User: Which surface of the target does this binder cover? The target is ferredoxin:thioredoxin reductase from Myxococcota, and the binder is a 63-residue minibinder.

Target sequence: MASEVAKAKVRKFVETYAAKGPYGLYPEAPVVESVIDGLAENLEAHGKLYCPCVPIEDALARGRELVCPCTPHHDDIARQGHCDCSLFAAKDFVVLRRPVVKDGGNGGP

Starting binder: SVEEALDRLKSIVESYIDDGKLEKDDDVDVLLLMLDNFSTPYQYEIAYDTMEDVLSEKGLKIP

Structure prediction before any mutation:
């Protein structure tokens, strides 16, 4: 389990990247929090923000490609509105539960 | 290279810390994470902008 110091550091890193770049955070806070927790564990154990959704052996082998923000996140966000781990999303991304209607930004994936 | 440029920024931050001009608080820790983990020109621009903001708040600048 990652320390509170590591979690706070990762959270601030993620928030700063979202604030300064073309993206925002995924609109489901519990999902974002889970990814932050995983990043903090990898930071403490391995010294880098390796993607928590990939086995650590694969992340170590591929290196920078899987260090957050990972290499494919621009393409993933362009294609589907959010990165594959669901940490970052396009600023206008909404989670739709039904066909395009007047309600946006609510509900699950 | 972008890696060399990021390493240069990291060295500047570390130098300020070593000289006692910059306190290693949460803002500096986040900046160091960016300098360690970023790898693309777009990310370099974000790191540079962040470094300017952090140093400016503390009365410093990027040389």
């Amino acid at each position: 389990m990652a320390s509170e110091v590591a979690k706070a550091k990762v959270r601030k890193f993620v928030e700063t990247y979202a604030a300064k770049g073309p993206y925002g955070l995924y609109p489901e806070a519990p999902v974002v929090e889970s990814v932050i927790d995983g990043l903090a564990e990898n930071l403490e154990a391995h010294g880098k923000l390796y993607c928590p959704c990939v086995p650590i052996e694969d992340a170590l082998a591929r290196g920078r490609e899987l260090v957050c923000p990972c290499t494919p996140h621009h393409d993933d966000i362009a294609r589907q509105g959010h990165c594959d781990c669901s940490l970052f999303a396009a600023k206008d991304f909404v989670v739709l539960r039904r066909p395009v209607v007047k309600d946006g930004g609510n509900g699950g994936p | 290279s972008v890696e060399e440029a990021l390493d240069r920024l990291k060295s500047i931050v570390e130098s300020y810390i070593d000289d006692g001009k910059l306190e290693k608080d949460d803002d500096v820790d986040v900046l160091l994470l960016m300098l360690d983990n970023f790898s693309t020109p777009y990310q370099y621009e974000i790191a540079y902008d962040t470094m300017e903001d952090v140093l400016s708040e503390k009365g410093l600048k990027i040389p």

Expert: It covers a helical face carrying target Lys9, Lys12, Phe13, Thr16, Tyr17 and Lys20, plus nearby loops bearing Leu49, Arg64, Val67 and Pro69. The binder meets this mix of hydrophobic and positive side chains mainly with its second and third helices and the loop between them. All structures and changes in binding here are computed, not measured. Each candidate is compared with the reference, the best design so far.

User: Quick sanity check on p.Val30Asn with p.Thr50Val: gain, loss, or wash?

Expert: A predicted gain. In helix 2, Val30 lies against target Lys12 and Phe13. Asn30 keeps the Lys12 contact and hydrogen-bonds to target Thr16 and the Phe13 backbone. In helix 3, Val50 rests on target Lys20 as threonine does, perhaps suiting the lysine's hydrocarbon stem better. Binder Asp29 loses its salt bridge to target Lys9. Either swap could be responsible, and both enter the reference.

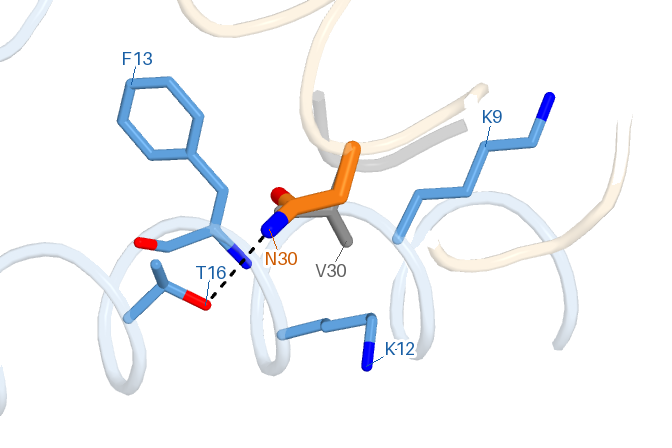
Binder p.Val30Asn near target Lys12, Phe13 and Thr16, with the old side chain gray, the new one orange and target residues blue. The close-ups each come from a single predicted structure, whose polar contacts are dashed; the description keeps to bonds found in a majority of the models.

User: If we introduce p.Asn30Ser and p.Leu33Asp, should we expect the binder to improve?

Expert: No, expect a steep decline, with no reliable bound structure. In the reference, Leu33 in helix 2 covers target Phe13 and Leu49. Burying a charge there is probably costly, and serine may be too short for Asn30's hydrogen bonds. Neither swap is kept.

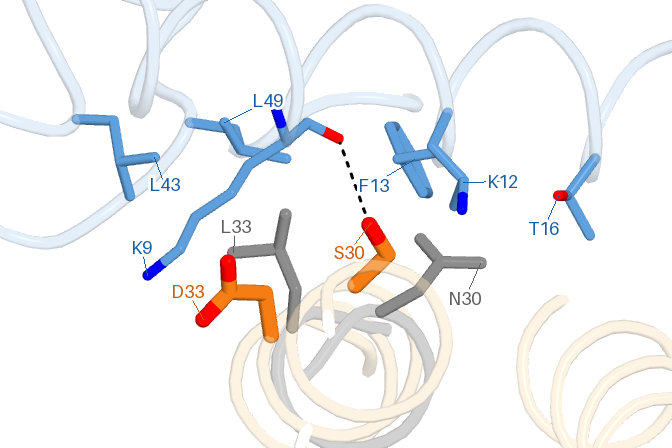
Binder p.Leu33Asp and p.Asn30Ser near target Phe13, Thr16 and Leu49.

User: Are p.Glu3Arg and p.Leu33Trp together expected to increase affinity?

Expert: No, a large decrease is expected, and the model cannot place the binder with confidence. Glu3 in helix 1 touches target Arg64, which another arginine could repel. Tryptophan may also be too bulky for Leu33's place. The reference stands.

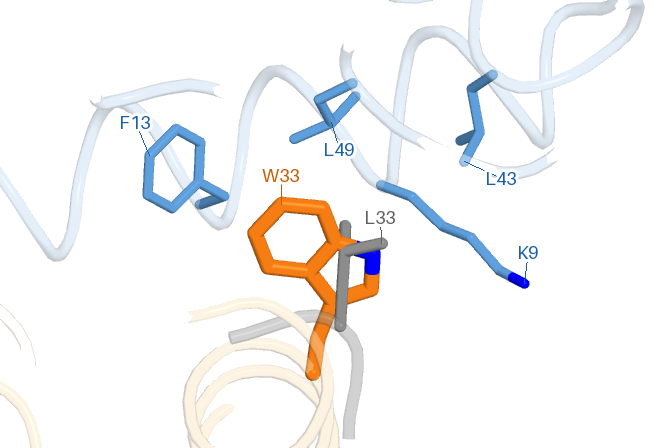
Binder p.Leu33Trp near target Phe13, Leu43 and Leu49.

User: Where does p.Asp36Tyr with p.Tyr42Leu stand relative to the reference?

Expert: Far behind in predicted binding, again without a trustworthy docked structure. Asp36 in helix 2 holds target Lys48 through a salt bridge and a backbone hydrogen bond, and tyrosine lacks the charge. Leucine replaces a helix 3 ring lying on target Pro22 and His74. The two effects cannot be separated, and both swaps are dropped.

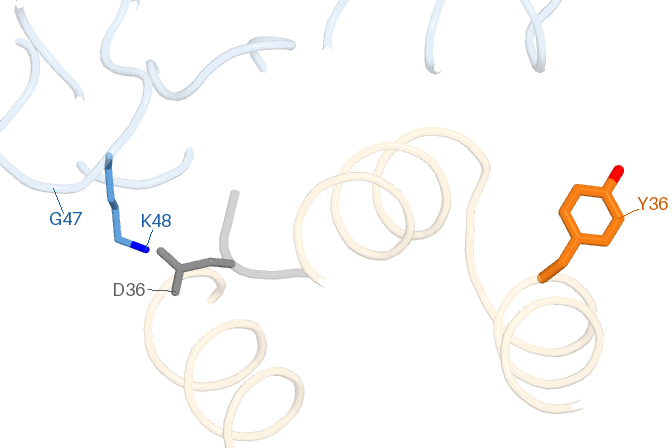
Binder p.Asp36Tyr near target Gly47 and Lys48, with the candidate overlaid on the earlier design's pose.

User: Quick check on p.Asn30Val alone: gain, loss, or wash?

Expert: A predicted wash, so Asn30 stays. Valine trades the hydrogen bonds to target Thr16 and Phe13 for nonpolar contact with Phe13. Since either residue serves, the earlier gain more likely comes from binder Val50.

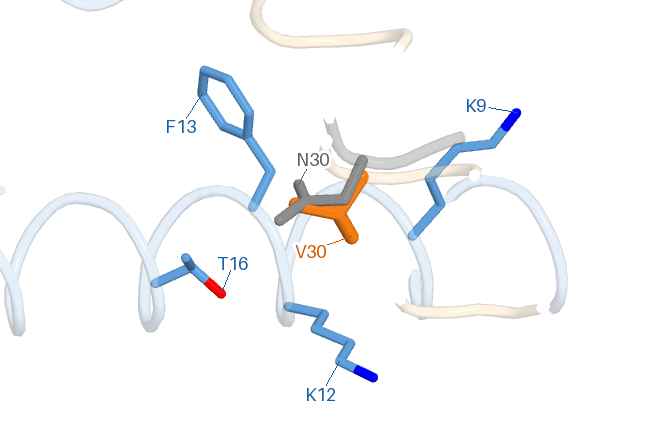
Binder p.Asn30Val near target Lys12, Phe13 and Thr16.

User: Should we expect improvement from p.Ser39His plus p.Thr40Glu?

Expert: Yes, improvement is expected, and both are carried forward. In the binder's loop, Ser39 leans on target Arg64 and Thr40 only grazes target His74. His39 adds hydrogen bonds to the target backbone at Arg64, Val67 and Pro69, while Glu40 hydrogen-bonds to His74. Longer polar side chains seem to bridge the gap, though neither earns the credit alone.

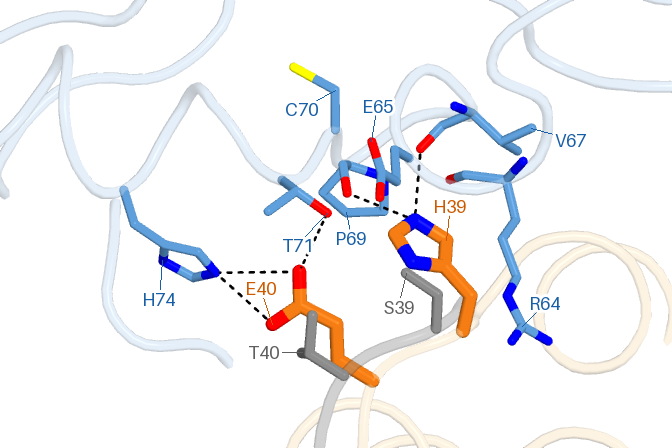
Binder p.Ser39His and p.Thr40Glu near target Arg64, Val67, Pro69 and His74.

User: Is p.Asn37Gln expected to increase affinity?

Expert: No, no real change is expected. At the end of helix 2, Asn37 touches target Phe13, Leu49 and Val67 and hydrogen-bonds to the Leu49 backbone. The longer glutamine also reaches target Lys48 and the Gly47 backbone, without evident benefit. The reference keeps Asn37.

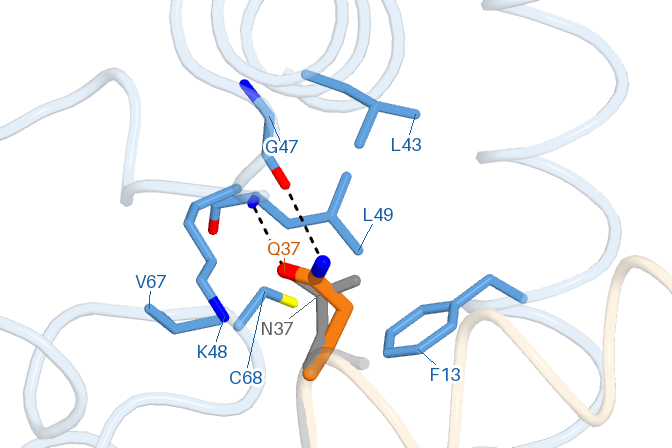
Binder p.Asn37Gln near target Phe13, Gly47, Lys48 and Leu49.

User: Where does p.Tyr42Gln stand against the reference?

Expert: Ahead, by prediction, so it is adopted. Tyr42 hydrogen-bonds to target Tyr17 and His74 and lies against both, as well as Pro22. Gln42 touches only Pro22. However, binder Phe38 regains contact with Tyr17, and binder Gln43 settles against target Pro69. Removing the ring may let its neighbors fit better.

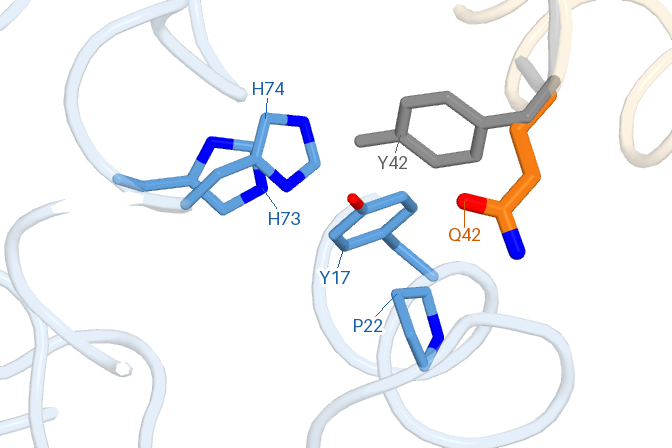
Binder p.Tyr42Gln near target Tyr17, Pro22 and His74.

User: Gain, loss, or wash for p.Ala5Met with p.Asn37Gln?

Expert: A computed gain, and both join the reference. Gln37 again adds target Gly47 and Lys48 to its partners, but that swap alone is level in the earlier background. Position 5, in helix 1, has no stable target contact as alanine or methionine. The contacts leave this gain unexplained.

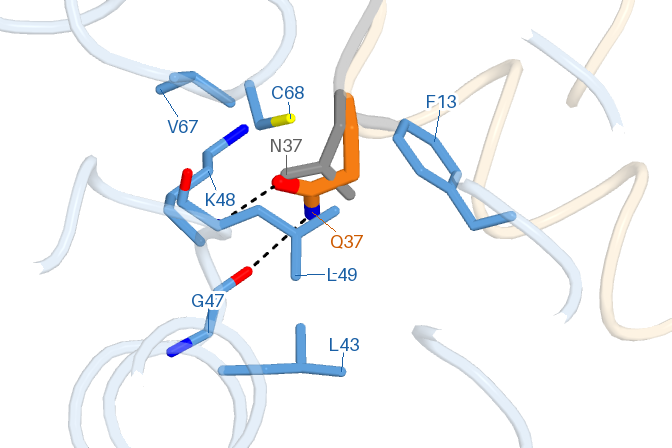
Binder p.Asn37Gln near target Gly47, Lys48, Leu49 and Val67.

User: If we introduce p.Asn30Val and p.His39Ser, should the binder improve?

Expert: No, expect no meaningful change, so the reference holds. Val30 touches target Lys9 and Lys12 but lacks asparagine's hydrogen bonds. Ser39 gives up histidine's bonds to the target backbone and only brushes Arg64. Binder Asp36 gains a salt bridge to target Lys48, which may compensate, but His39 looks less important than its contacts suggest.

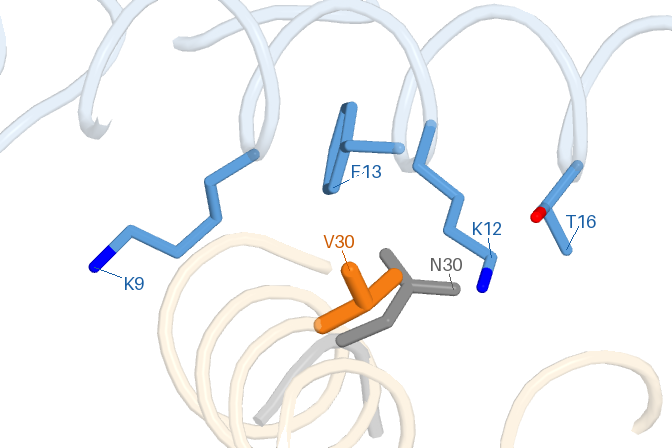
Binder p.Asn30Val near target Lys9, Lys12, Phe13 and Thr16.

User: Is p.Gln42Tyr expected to raise affinity?

Expert: No, a decrease is expected, and Gln42 stays. The ring recovers contact with target Tyr17 and His74, while binder Gln43 no longer nestles against target Pro69. This mirrors the forward swap and supports the idea that tyrosine crowds this spot.

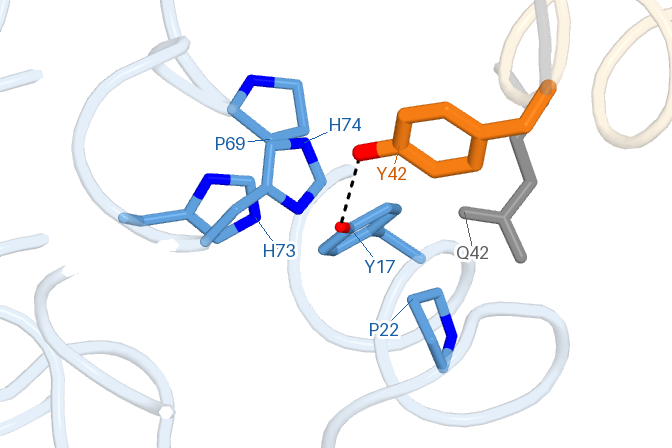
Binder p.Gln42Tyr near target Tyr17, Pro22, Pro69 and His74.

User: Where does p.Gln37Asn with p.His39Ser stand?

Expert: Level with the reference in the prediction, so neither is kept. Asn37 lets go of target Gly47 and Lys48, and Ser39 again loses histidine's hydrogen bonds. New backbone hydrogen bonds from binder positions 37 and 38 to target Arg64 may offset this. Both positions appear to tolerate a shorter polar residue.

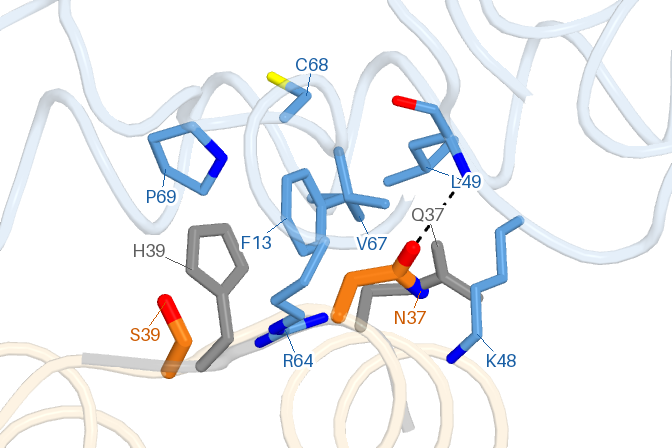
Binder p.Gln37Asn and p.His39Ser near target Lys48, Leu49, Arg64 and Val67.

User: Quick check on p.Met34Phe with p.Phe38Leu: gain, loss, or wash?

Expert: A large predicted loss, and both are discarded. Met34 in helix 2 lies on target Phe13 and Thr16, and Phe34 extends to Tyr17. In the loop, Phe38 spans target Phe13, Tyr17 and Pro69, whereas Leu38 keeps only Pro69. Hydrogen bonds to target Lys48 and Val67 also disappear, so relocating the ring may disturb the wider fit.

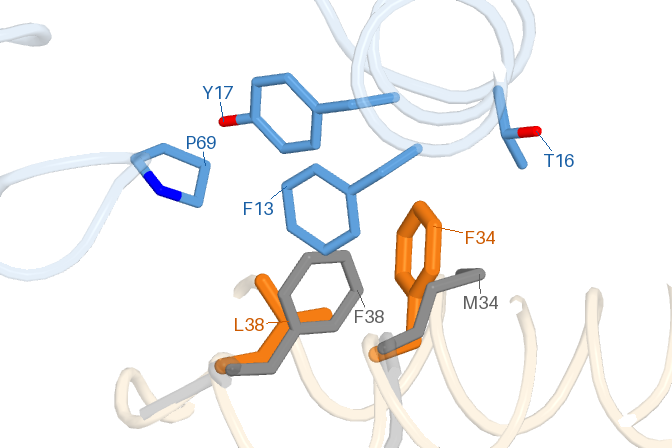
Binder p.Met34Phe and p.Phe38Leu near target Phe13, Thr16, Tyr17 and Pro69.

User: Should we expect p.Asp36Tyr plus p.Glu40Tyr to improve the binder?

Expert: No, expect a sharp decline. Tyr36 loses the backbone hydrogen bond to target Lys48 and hardly reaches Arg64. Tyr40 exchanges the hydrogen bond to target His74 for contact with Thr71. Both Tyr36 candidates fare badly, which casts suspicion on that swap, though it is never alone. The reference is unchanged.

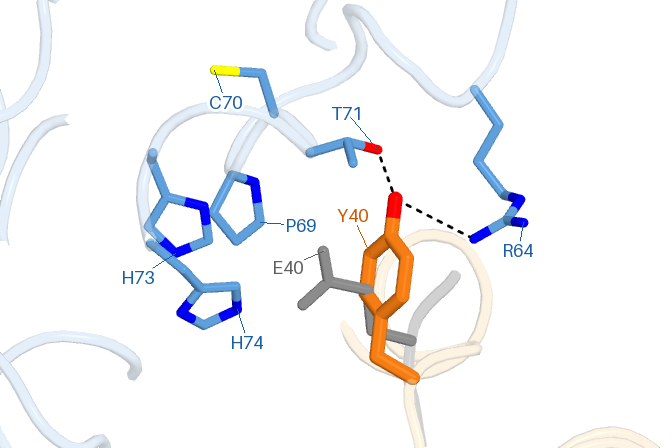
Binder p.Glu40Tyr near target Thr71 and His74.

User: Is p.Asp27Tyr expected to increase affinity?

Expert: No, a large decrease is expected, with no dependable bound arrangement. Asp27 in helix 2 forms a salt bridge with target Lys12, which tyrosine cannot do. The lost charge, the added bulk or both may be responsible. Asp27 stays.

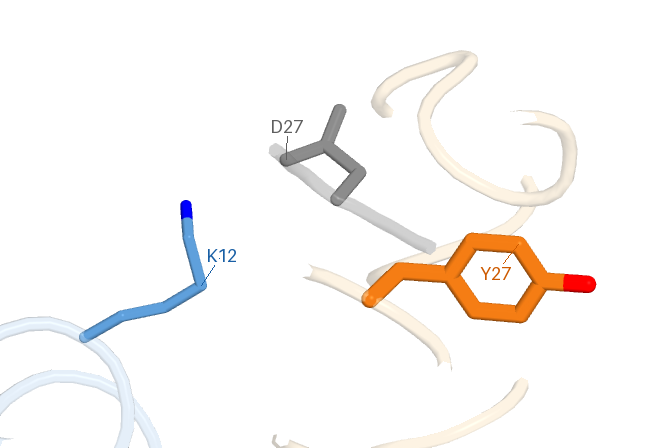
Binder p.Asp27Tyr near target Lys12.

User: Where does p.Phe38Leu alone stand relative to the reference?

Expert: Behind in predicted binding, so it is not kept. Leu38 touches target Phe13 and Pro69 but not Tyr17, and binder Asp36 and Gln43 each lose a contact. Leucine probably fills this space less well than a flat ring. The decline is milder than with p.Met34Phe included, suggesting that Phe34 adds its own cost.

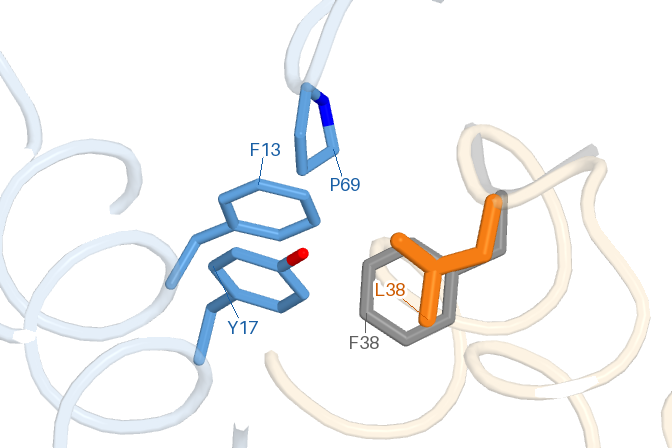
Binder p.Phe38Leu near target Phe13, Tyr17 and Pro69.

User: Gain, loss, or wash for p.Phe38Tyr?

Expert: A predicted gain, and Tyr38 enters the reference. It keeps a ring against target Phe13 and Pro69. Like leucine, it loses target Tyr17, so that contact seems dispensable. No new hydrogen bond appears, and the contacts do not show why the hydroxyl helps.

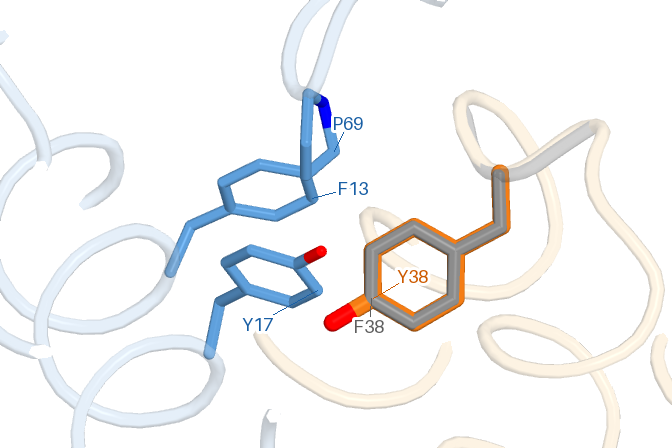
Binder p.Phe38Tyr near target Phe13, Tyr17 and Pro69.

User: If we introduce p.Tyr38Phe and p.Gln43Gly, should we expect improvement?

Expert: No, expect a decline, so both are dropped. Phe38 regains target Tyr17 but undoes the previous gain. In helix 3, Gln43 rests on target Pro69 and hydrogen-bonds to its backbone, while Gly43 makes no lasting contact. Glycine can also loosen a helix, but the reversal at 38 could explain the decline by itself.

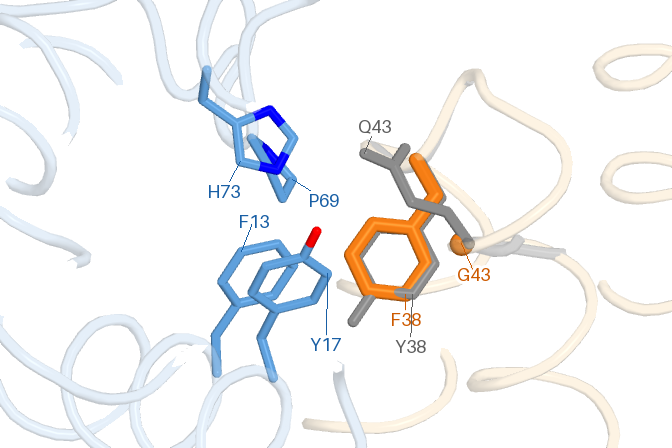
Binder p.Tyr38Phe and p.Gln43Gly near target Phe13, Tyr17 and Pro69.

User: Which design is best overall?

Expert: The p.Phe38Tyr candidate, which also carries p.Ala5Met, p.Val30Asn, p.Asn37Gln, p.Ser39His, p.Thr40Glu, p.Tyr42Gln and p.Thr50Val. It is predicted to bind far better than the starting design, with a confidently modelled interface.

Final binder: SVEEMLDRLKSIVESYIDDGKLEKDDDVDNLLLMLDQYHEPQQYEIAYDVMEDVLSEKGLKIP

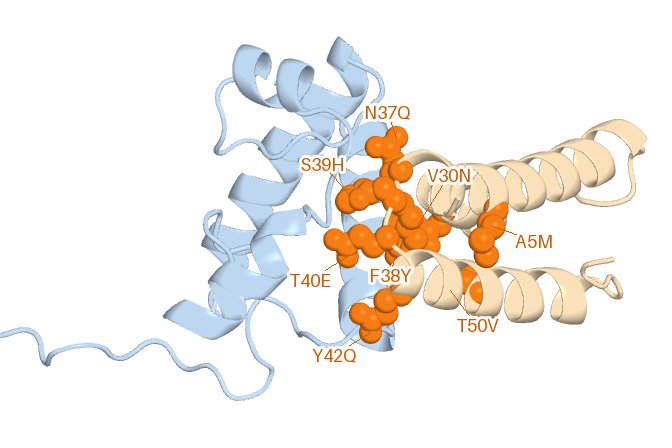
The final complex, with the target pale blue, the binder pale orange and side chains that differ from the start as orange spheres.

User: What does this target want from a binder?

Expert: The predictions favor a hydrophobic center around target Phe13, formed by binder Leu33, Met34 and an aromatic ring at 38, preferably tyrosine. Binder Ile46 and Val50 extend that cover toward target Tyr17 and Lys20.

Around the center, they favor acids facing the target's positive residues. Binder Asp27 with target Lys12 has the clearest support. Binder Glu3 pairs with target Arg64, and binder Asp49 and Asp53 with target Lys20, though none is tested alone. Polar side chains suit the target's loops, with binder Glu40 reaching Thr71 and His74, Gln42 beside Pro22, and Gln43 on Pro69. There is latitude at binder positions 30 (asparagine or valine), 37 (asparagine or glutamine) and 39 (histidine or serine).

The predictions argue against tyrosine at binder 27 or 42 and leucine at 38. On evidence from paired swaps only, they also disfavor aspartate or tryptophan at 33, phenylalanine at 34, and tyrosine at 36 or 40. Extra contacts alone do not reliably improve predicted binding to this surface.